# Side-chain preferences of a minibinder against an Actinomycetes DUF4259 protein

The starting design is a helical, 94-residue minibinder that lies against a DUF4259 domain-containing protein from Actinomycetes. Every structure and binding outcome described here is computed, not measured.

Target sequence: MGTWGSGPFDNDTAEDTLEELDEMSQRDREETVGSVFRSAVRGARSPSASVLPEEVIVAAAVVAANTPAGARVDWNEDYPSITGWLAKPISPALAASAVEGLQAALPADGWYWGGWKEPQDKAEAEWIDRITSILREVQHPVNHLETGYSP

Starting design: PPLSAMNKADRAKAFEAFLEGGKAINRDFAERKRILKALANSGKVSKEEREEAQRKHDRTIEDEEEYKVYHAARKVLFLKKDAKLDAQEKARGQ

Computed backbone of the complex, before any changes:
């Protein structure tokens, strides 16, 4: 699996996921990203993994891209339409599911980050934090006002 | 770069690098387990420290199992994508 950058779409798994989503209807995209988050949570409890961390990150980024804050982010030159891929407004329930999926796939103390590894890619961690922050804003707009909304 | 931007020879090199990365991570798991097991049995640290080392050792075993599943899944996806690109190249060459 090739990775050529630290952005959420800078790997072969992400491109495959985006290609599949691009071919779907808006309704099918919404169902698919929700399913990805649920699978990530189930996979954390049952190690017969069916969902890669990279797939969860892409799904979460697509949800974030369809929020007001996420529409301002430069996600991917090859898929400029991703900000129109999901029905708006993004529900707090879907945003919560995306954060839960990210936490399940990428636990802070888990092997992916390596508790004993130095940050292998600070920019990747910053992207995931940015995606999480955007998603939490949907759930808790008051928290966003207190911290400012400009990154 | 994406695999789709590589020729067959470069994809083979990328696959070997992927396998070698997996071996390096497995060696790191093995060394971490060895150190934690030694600490869990050490007479030079407190009982609390031995118990914590044992808990960390057990957690490392669980993490290793999760990593193996992840690495195997990535291997399957790599091989599928390489086969697809190889077939596309052969179709163009004929």
């Amino acid at each position: 699996m090739g990775t050529w950058g630290s952005g959420p779409f800078d790997n072969d798994t992400a491109e495959d996921t985006l290609e599949e989503l691009d071919e779907m209807s808006q309704r099918d995209r919404e169902e698919t990203v929700g399913s990805v988050f649920r699978s990530a949570v189930r996979g954390a409890r049952s190690p017969s993994a069916s969902v890669l961390p990279e797939e969860v990150i892409v799904a979460a980024a697509v949800v974030a891209a369809n929020t007001p804050a996420g529409a301002r982010v430069d996600w991917n030159e090859d898929y400029p339409s991703i900000t129109g891929w999901l029905a708006k407004p993004i529900s707090p329930a879907l945003a919560a599911s995306a954060v839960e999926g990210l936490q399940a796939a990428l636990p802070a103390d888990g092997w992916y980050w390596g508790g004993w590894k130095e940050p292998q890619d600070k920019a990747e961690a910053e992207w995931i934090d940015r995606i999480t922050s955007i998603l939490r804003e949907v759930q808790h707009p008051v928290n966003h006002l207190e911290t400012g909304y400009s990154p | 770069p994406p695999l789709s931007a590589m020729n067959k020879a470069d994809r083979a090199k990328a696959f070997e690098a992927f396998l070698e990365g997996g071996k390096a991570i497995n060696r790191d798991f093995a060394e971490r387990k060895r150190i934690l097991k030694a600490l869990a049995n050490s007479g030079k640290v407190s009982k609390e420290e031995r118990e914590e080392a044992q808990r960390k050792h057990d957690r490392t075993i669980e993490d290793e199992e999760e990593y193996k599943v992840y690495h195997a899944a990535r291997k399957v996806l790599f091989l599928k994508k390489d086969a697809k690109l190889d077939a596309q190249e052969k179709a163009r060459g004929q």

The binder meets the target mainly through helix 2. Binder D63 and E66 rest against target W111, while binder Y70 sits among target L52, P53, E54 and W111. Further along, binder R74, L77 and F78 gather around target M1, and binder K81 forms a salt bridge with target D16. In the binder's N-terminal loop, P2 touches target W4 and L3 makes a backbone hydrogen bond to target D12.

Each substitution is made in the binder and compared with the parent sequence, meaning the best design up to that point.

## 1. Y67H

The predicted verdict on Y67H is neutral. On helix 2, tyrosine only grazes target W111, whereas histidine lies against both W111 and W116. The added aromatic contact brings no evident benefit, and Y67 stays.

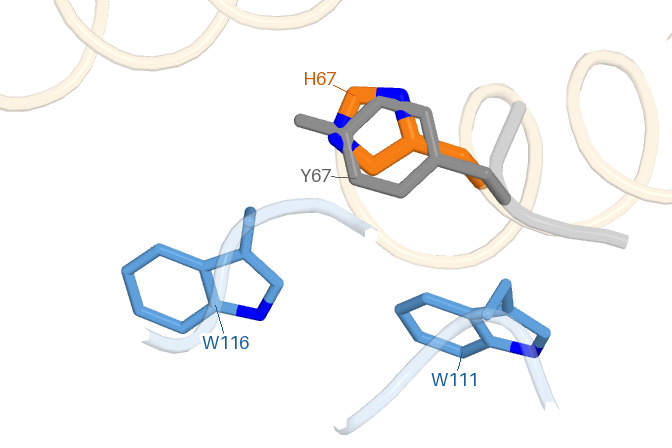
Y67H beside target W111 and W116, with the old side chain in gray, the new one in orange and target residues in blue. Throughout, dashed lines are the polar contacts of just the one model drawn; the text goes by what most predictions agree on, which may be fewer bonds.

## 2. D63N

The computed effect of D63N on binding is strongly unfavorable. Aspartate on helix 2 rests against target W111, but with asparagine the binder cannot be placed reliably. The substitution removes a charge while preserving size, and without a dependable structure the loss remains unexplained. D63 is retained.

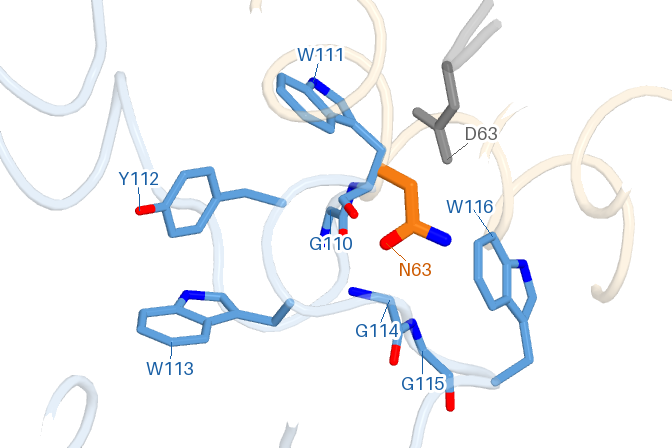
D63N laid onto the earlier design's pose, with target residues G110 through W116.

## 3. I25R

I25R yields a binder predicted to be tighter. Isoleucine on helix 1 has no lasting contact with the target, whereas the longer arginine donates a hydrogen bond to the backbone of target W111. A salt bridge also appears between binder D28 and target K117, suggesting that helix 1 now supports the interface. This design becomes the parent sequence.

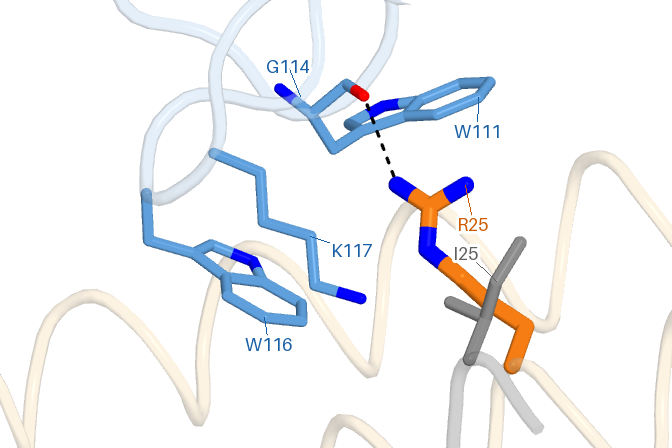
I25R with target W111, G114, W116 and K117.

## 4. R25L

Upon R25L, the complex is expected to form much less readily. Leucine leans on target W116 but cannot replace the hydrogen bond to the W111 backbone, and binder D28 loses target K117. In this parent sequence, hydrophobic contact seems a poor exchange for those polar links, so R25 stays.

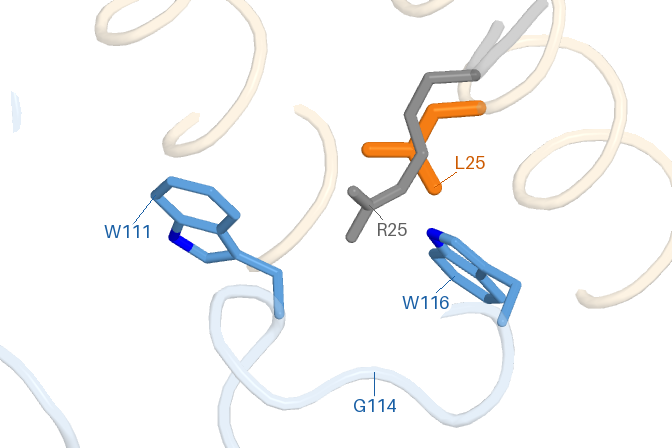
R25L with target W111, G114 and W116.

## 5. D63W

The D63W variant is predicted to bind about as well as the parent sequence. Where aspartate touches target W111, tryptophan spreads across D109, G110, W111 and G114 and hydrogen-bonds to the D109 backbone. However, binder F29 leaves target W116, and binder E66 loses a hydrogen bond to target W111. These changes may cancel, and the substitution is not kept.

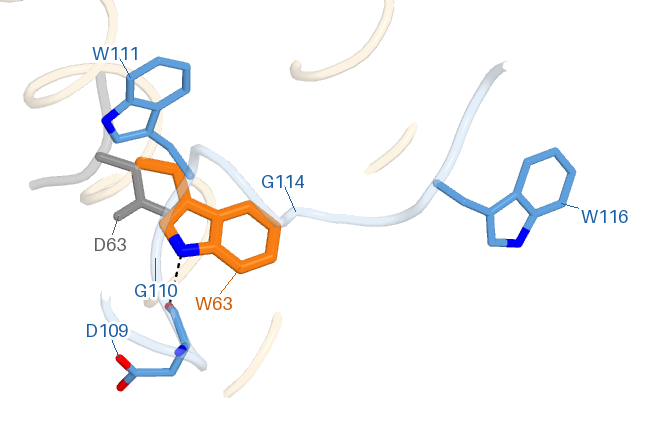
D63W with target D109, G110, W111, G114 and W116.

## 6. Y70F

For Y70F, the computed verdict is a large loss. The ring, on helix 2, still sits against target L52, P53 and W111, but without its hydroxyl it no longer bonds to E54. Hydrogen bonds from binder E66 to target W111 and from binder R74 to target M1 also disappear, as does the salt bridge to target K117. The hydroxyl probably helps hold the helix in register, and Y70 is retained.

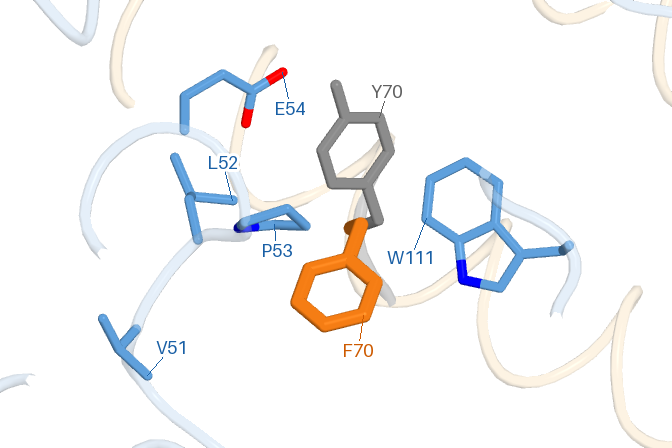
Y70F with target V51, L52, P53, E54 and W111.

## 7. P2M

The modelled effect of P2M on binding is unfavorable. Proline in the N-terminal loop touches target W4, whereas methionine meets target E15, D78 and Y79 in a shifted pose. The backbone bond of binder L3 moves from target D12 to E15, and binder R74 leaves target M1 to pair with D12. The new arrangement apparently fails to repay the lost contacts, and P2 stays.

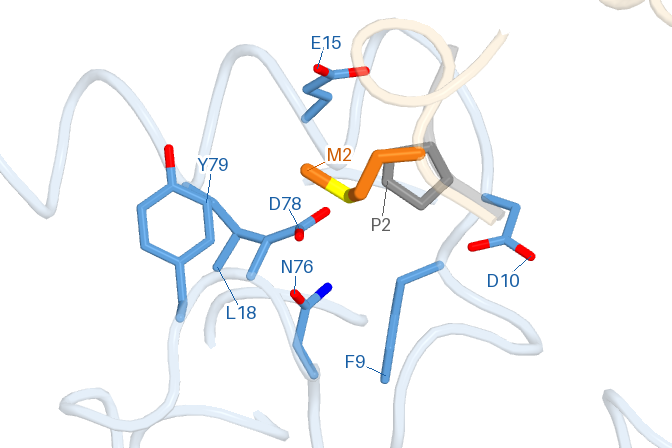
P2M with the old binder laid onto the new pose, near target residues including E15, D78 and Y79.

## 8. L77F

Applied to the parent sequence, L77F gives a binder predicted to be looser. Leucine on helix 2 contacts the nonpolar target residues M1 and L52, while phenylalanine lies against target D12, T13 and D16, a polar surface that probably suits it poorly. Binder R25 gains contact with target W116, but the salt bridge to target K117 and the bond from binder E66 to target W111 are lost. L77 is kept.

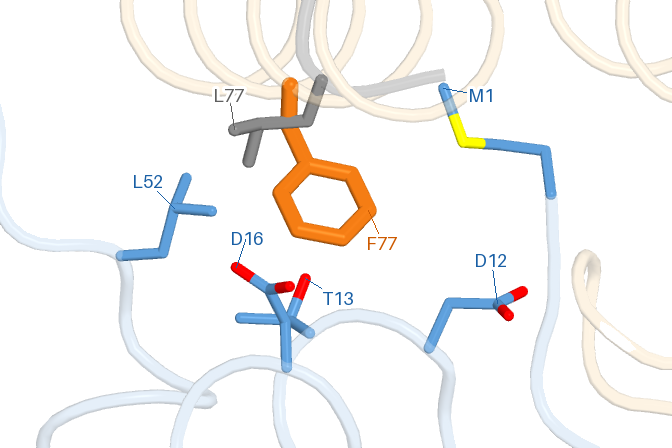
L77F with target M1, D12, T13, D16 and L52.

## 9. K84H

With K84H, the complex is predicted to form less readily. Lysine on helix 2 only brushes target E19, and histidine makes no persistent contact. Binder D28 and F29 also lose target K117 and W116, respectively. Because histidine is mostly uncharged at neutral pH, reduced attraction to the acidic E19 may contribute. K84 stays.

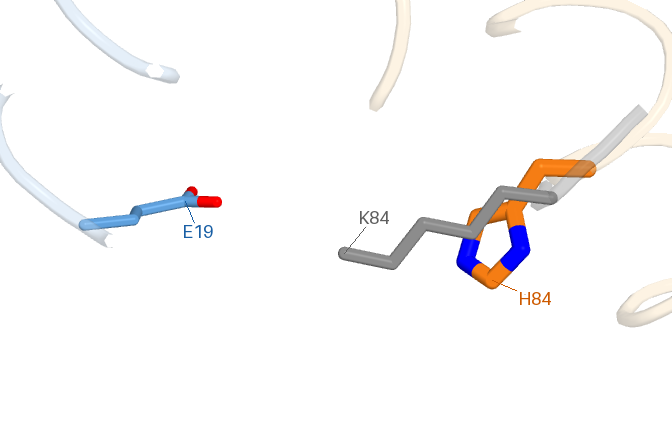
K84H with target E19.

## 10. R59A

The predicted verdict on R59A is a loss. Arginine on helix 2 holds target D109 through both a salt bridge and a hydrogen bond to its backbone. Alanine can make neither, which plausibly accounts for the result, and the salt bridge to target K117 also goes. R59 is retained.

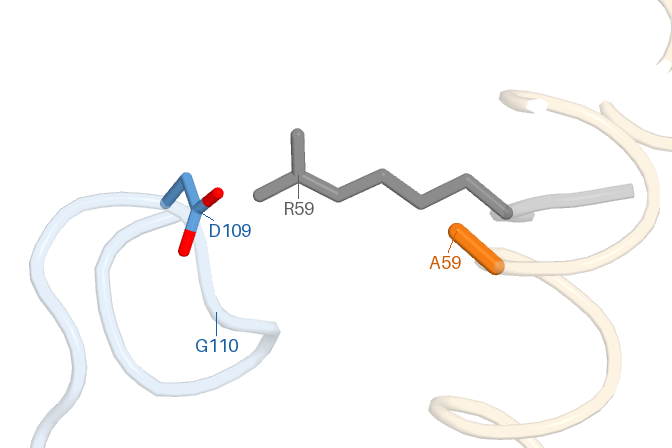
R59A with target D109 and G110.

## 11. K81T

K81T has a strongly unfavorable computed effect on binding. In the parent sequence, this helix 2 lysine forms salt bridges with target D12 and D16. Threonine is short and uncharged, and the variant has no reliable placement on the target. The lysine therefore appears to anchor this end of the helix, and it is kept.

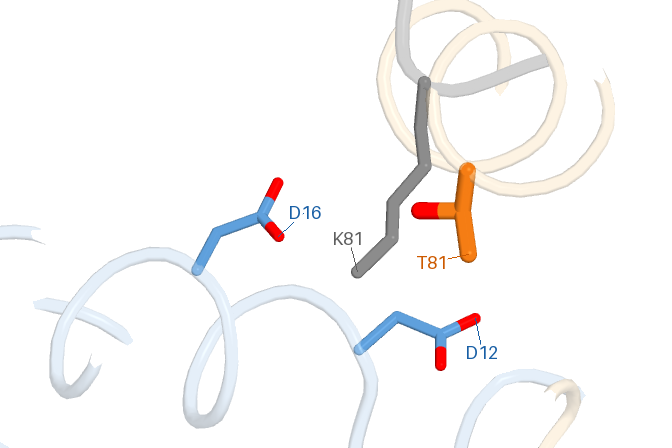
K81T with target D12 and D16.

## 12. V69I

V69I yields a binder predicted to be equivalent to the parent sequence. Valine on helix 2 skims target P47 and A49, and isoleucine skims only P47. The extra carbon seems to find nothing to fill, so V69 stays.

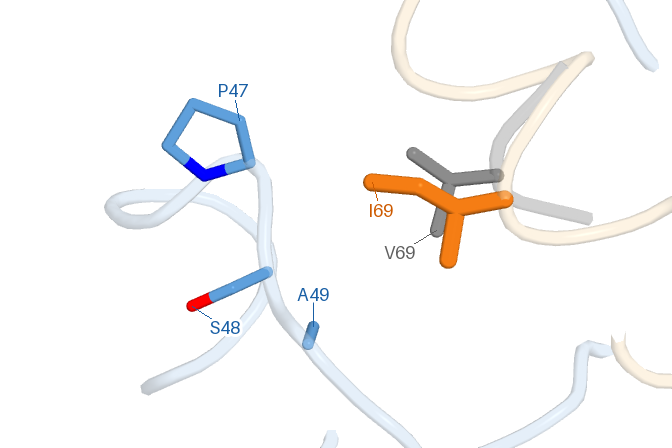
V69I with target P47, S48 and A49.

## 13. R25G

Upon R25G, the modelled complex forms far less readily. The hydrogen bond to the target W111 backbone vanishes and the binder shifts, with its D28, R32 and R74 losing contacts to target K117, W116 and M1, respectively. Beyond removing the side chain, glycine may also make helix 1 less stable. R25 is retained.

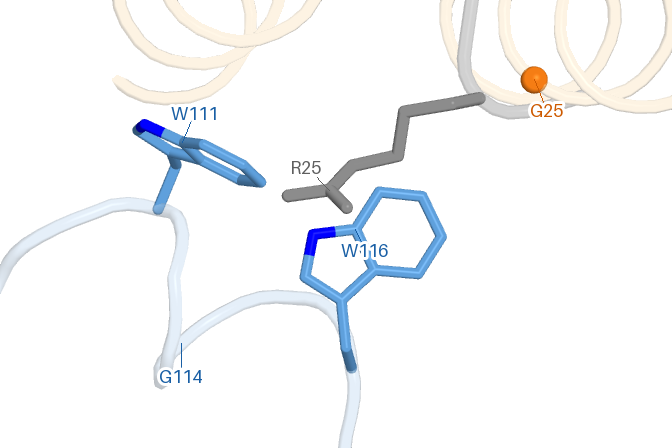
R25G with target W111, G114 and W116.

## 14. V69L

The V69L variant is expected to bind about as well as the parent sequence. Leucine gives up valine's faint contacts with target P47 and A49, and binder F29 leaves target W116, at no clear cost. Together with V69I, this suggests a peripheral position. The parent sequence is unchanged.

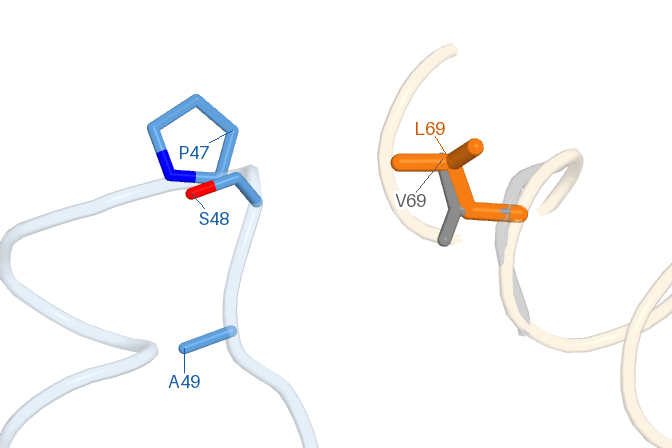
V69L with target P47, S48 and A49.

## 15. R74Q

For R74Q, the computed verdict is a gain. Glutamine on helix 2 preserves arginine's contact with target M1, including the hydrogen bond to its backbone. It gives up target L52 but adds hydrogen bonds to target T13 and E54. A compact amide that can both donate and accept may fit this site better, even though binder D28 loses target K117 and binder F29 and R32 leave target W116. I25R+R74Q becomes the parent sequence.

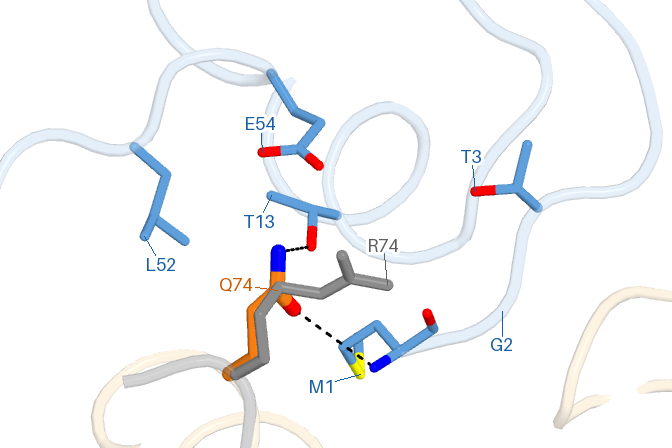
R74Q with target M1, G2, T3, T13, L52 and E54.

## 16. D63N

On the I25R+R74Q parent sequence, the predicted effect of D63N on binding is favorable. Aspartate simply rests against target W111, whereas asparagine touches G110 and W111 and hydrogen-bonds to the backbones of D109 and W111. Binder Q74 loses its bond to target E54.

Unlike a carboxylate, an amide can donate to backbone carbonyls, which may explain the gain. Since the same substitution fares badly in design 2, the benefit seems to depend on R25, Q74 or both. D63N is carried forward.

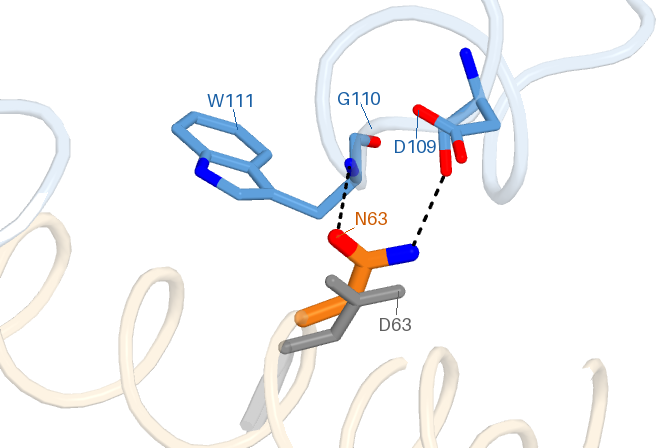
D63N with target D109, G110 and W111.

## 17. F78N

F78N gives a binder predicted to be much looser. Phenylalanine on helix 2 lies against target M1, and with asparagine no dependable complex emerges. A small polar side chain probably cannot replace the ring's hydrophobic contact with methionine. F78 stays.

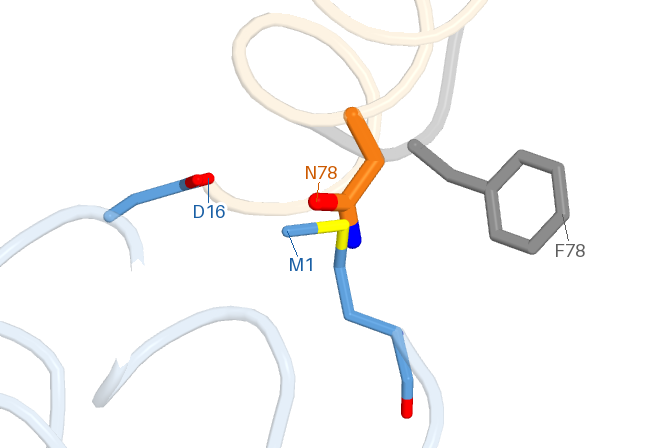
F78N laid onto the earlier design's pose, with target M1 and D16.

## 18. R25S

Upon R25S, the complex is predicted to form about as readily. Arginine bonds to the backbone of target W111 and touches W116, while serine keeps no stable contact. The contacts alone do not explain this tolerance, given the large losses with leucine and glycine. One possibility is that binder N63, now also bonded to the target W111 backbone, makes the arginine less necessary. R25 is kept.

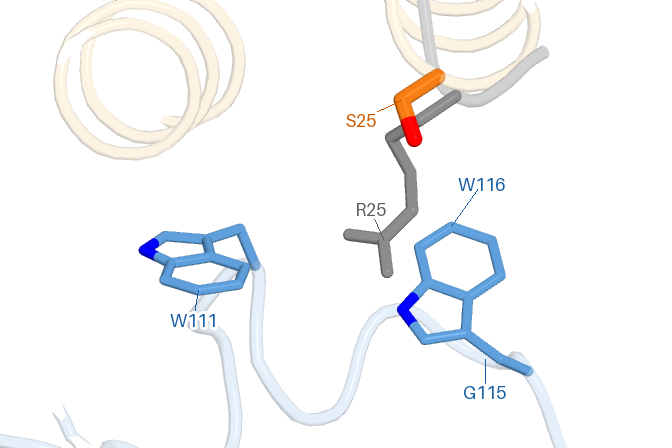
R25S with target W111, G115 and W116.

## The resulting design and the target's preferences

The best design is I25R+D63N+R74Q. It has a confidently modelled interface and is predicted to bind far better than the starting design.

Final design: PPLSAMNKADRAKAFEAFLEGGKARNRDFAERKRILKALANSGKVSKEEREEAQRKHDRTIENEEEYKVYHAAQKVLFLKKDAKLDAQEKARGQ

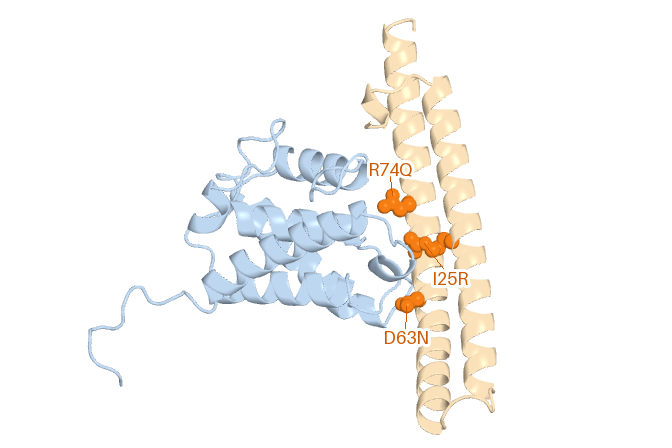
The whole final complex, with the target in pale blue, the binder in pale orange and the side chains of I25R+D63N+R74Q as orange spheres.

The predictions favor a binder whose helix 2 links three parts of the target. At the center, binder position 70 calls for tyrosine, with its ring against target L52, P53 and W111 and its hydroxyl bonded to E54. Toward the target's N-terminus, the hydrophobic binder residues L77 and F78 cover target M1, and binder Q74 bonds to the M1 backbone and to target T13. Lysines at binder positions 81 and 84 complement the acidic target helix carrying D12, D16 and E19, while binder P2 and L3 hold the loop against target W4 and D12.

Around target D109 to W111, the predictions favor hydrogen-bond donors: arginine at binder position 59, asparagine at 63 once R25 and Q74 are present, and arginine at 25 on helix 1, although serine does about as well there in the final background. Binder positions 67 and 69 tolerate the conservative substitutions tried.

The predictions disfavor removing the binder's Y70 hydroxyl or F78 ring, losing the positive residues at 59, 81 or 84, and placing phenylalanine at 77, methionine at 2, or leucine or glycine at 25. Added contact alone does not ensure better predicted binding, and a substitution that fails in one parent sequence can help in another.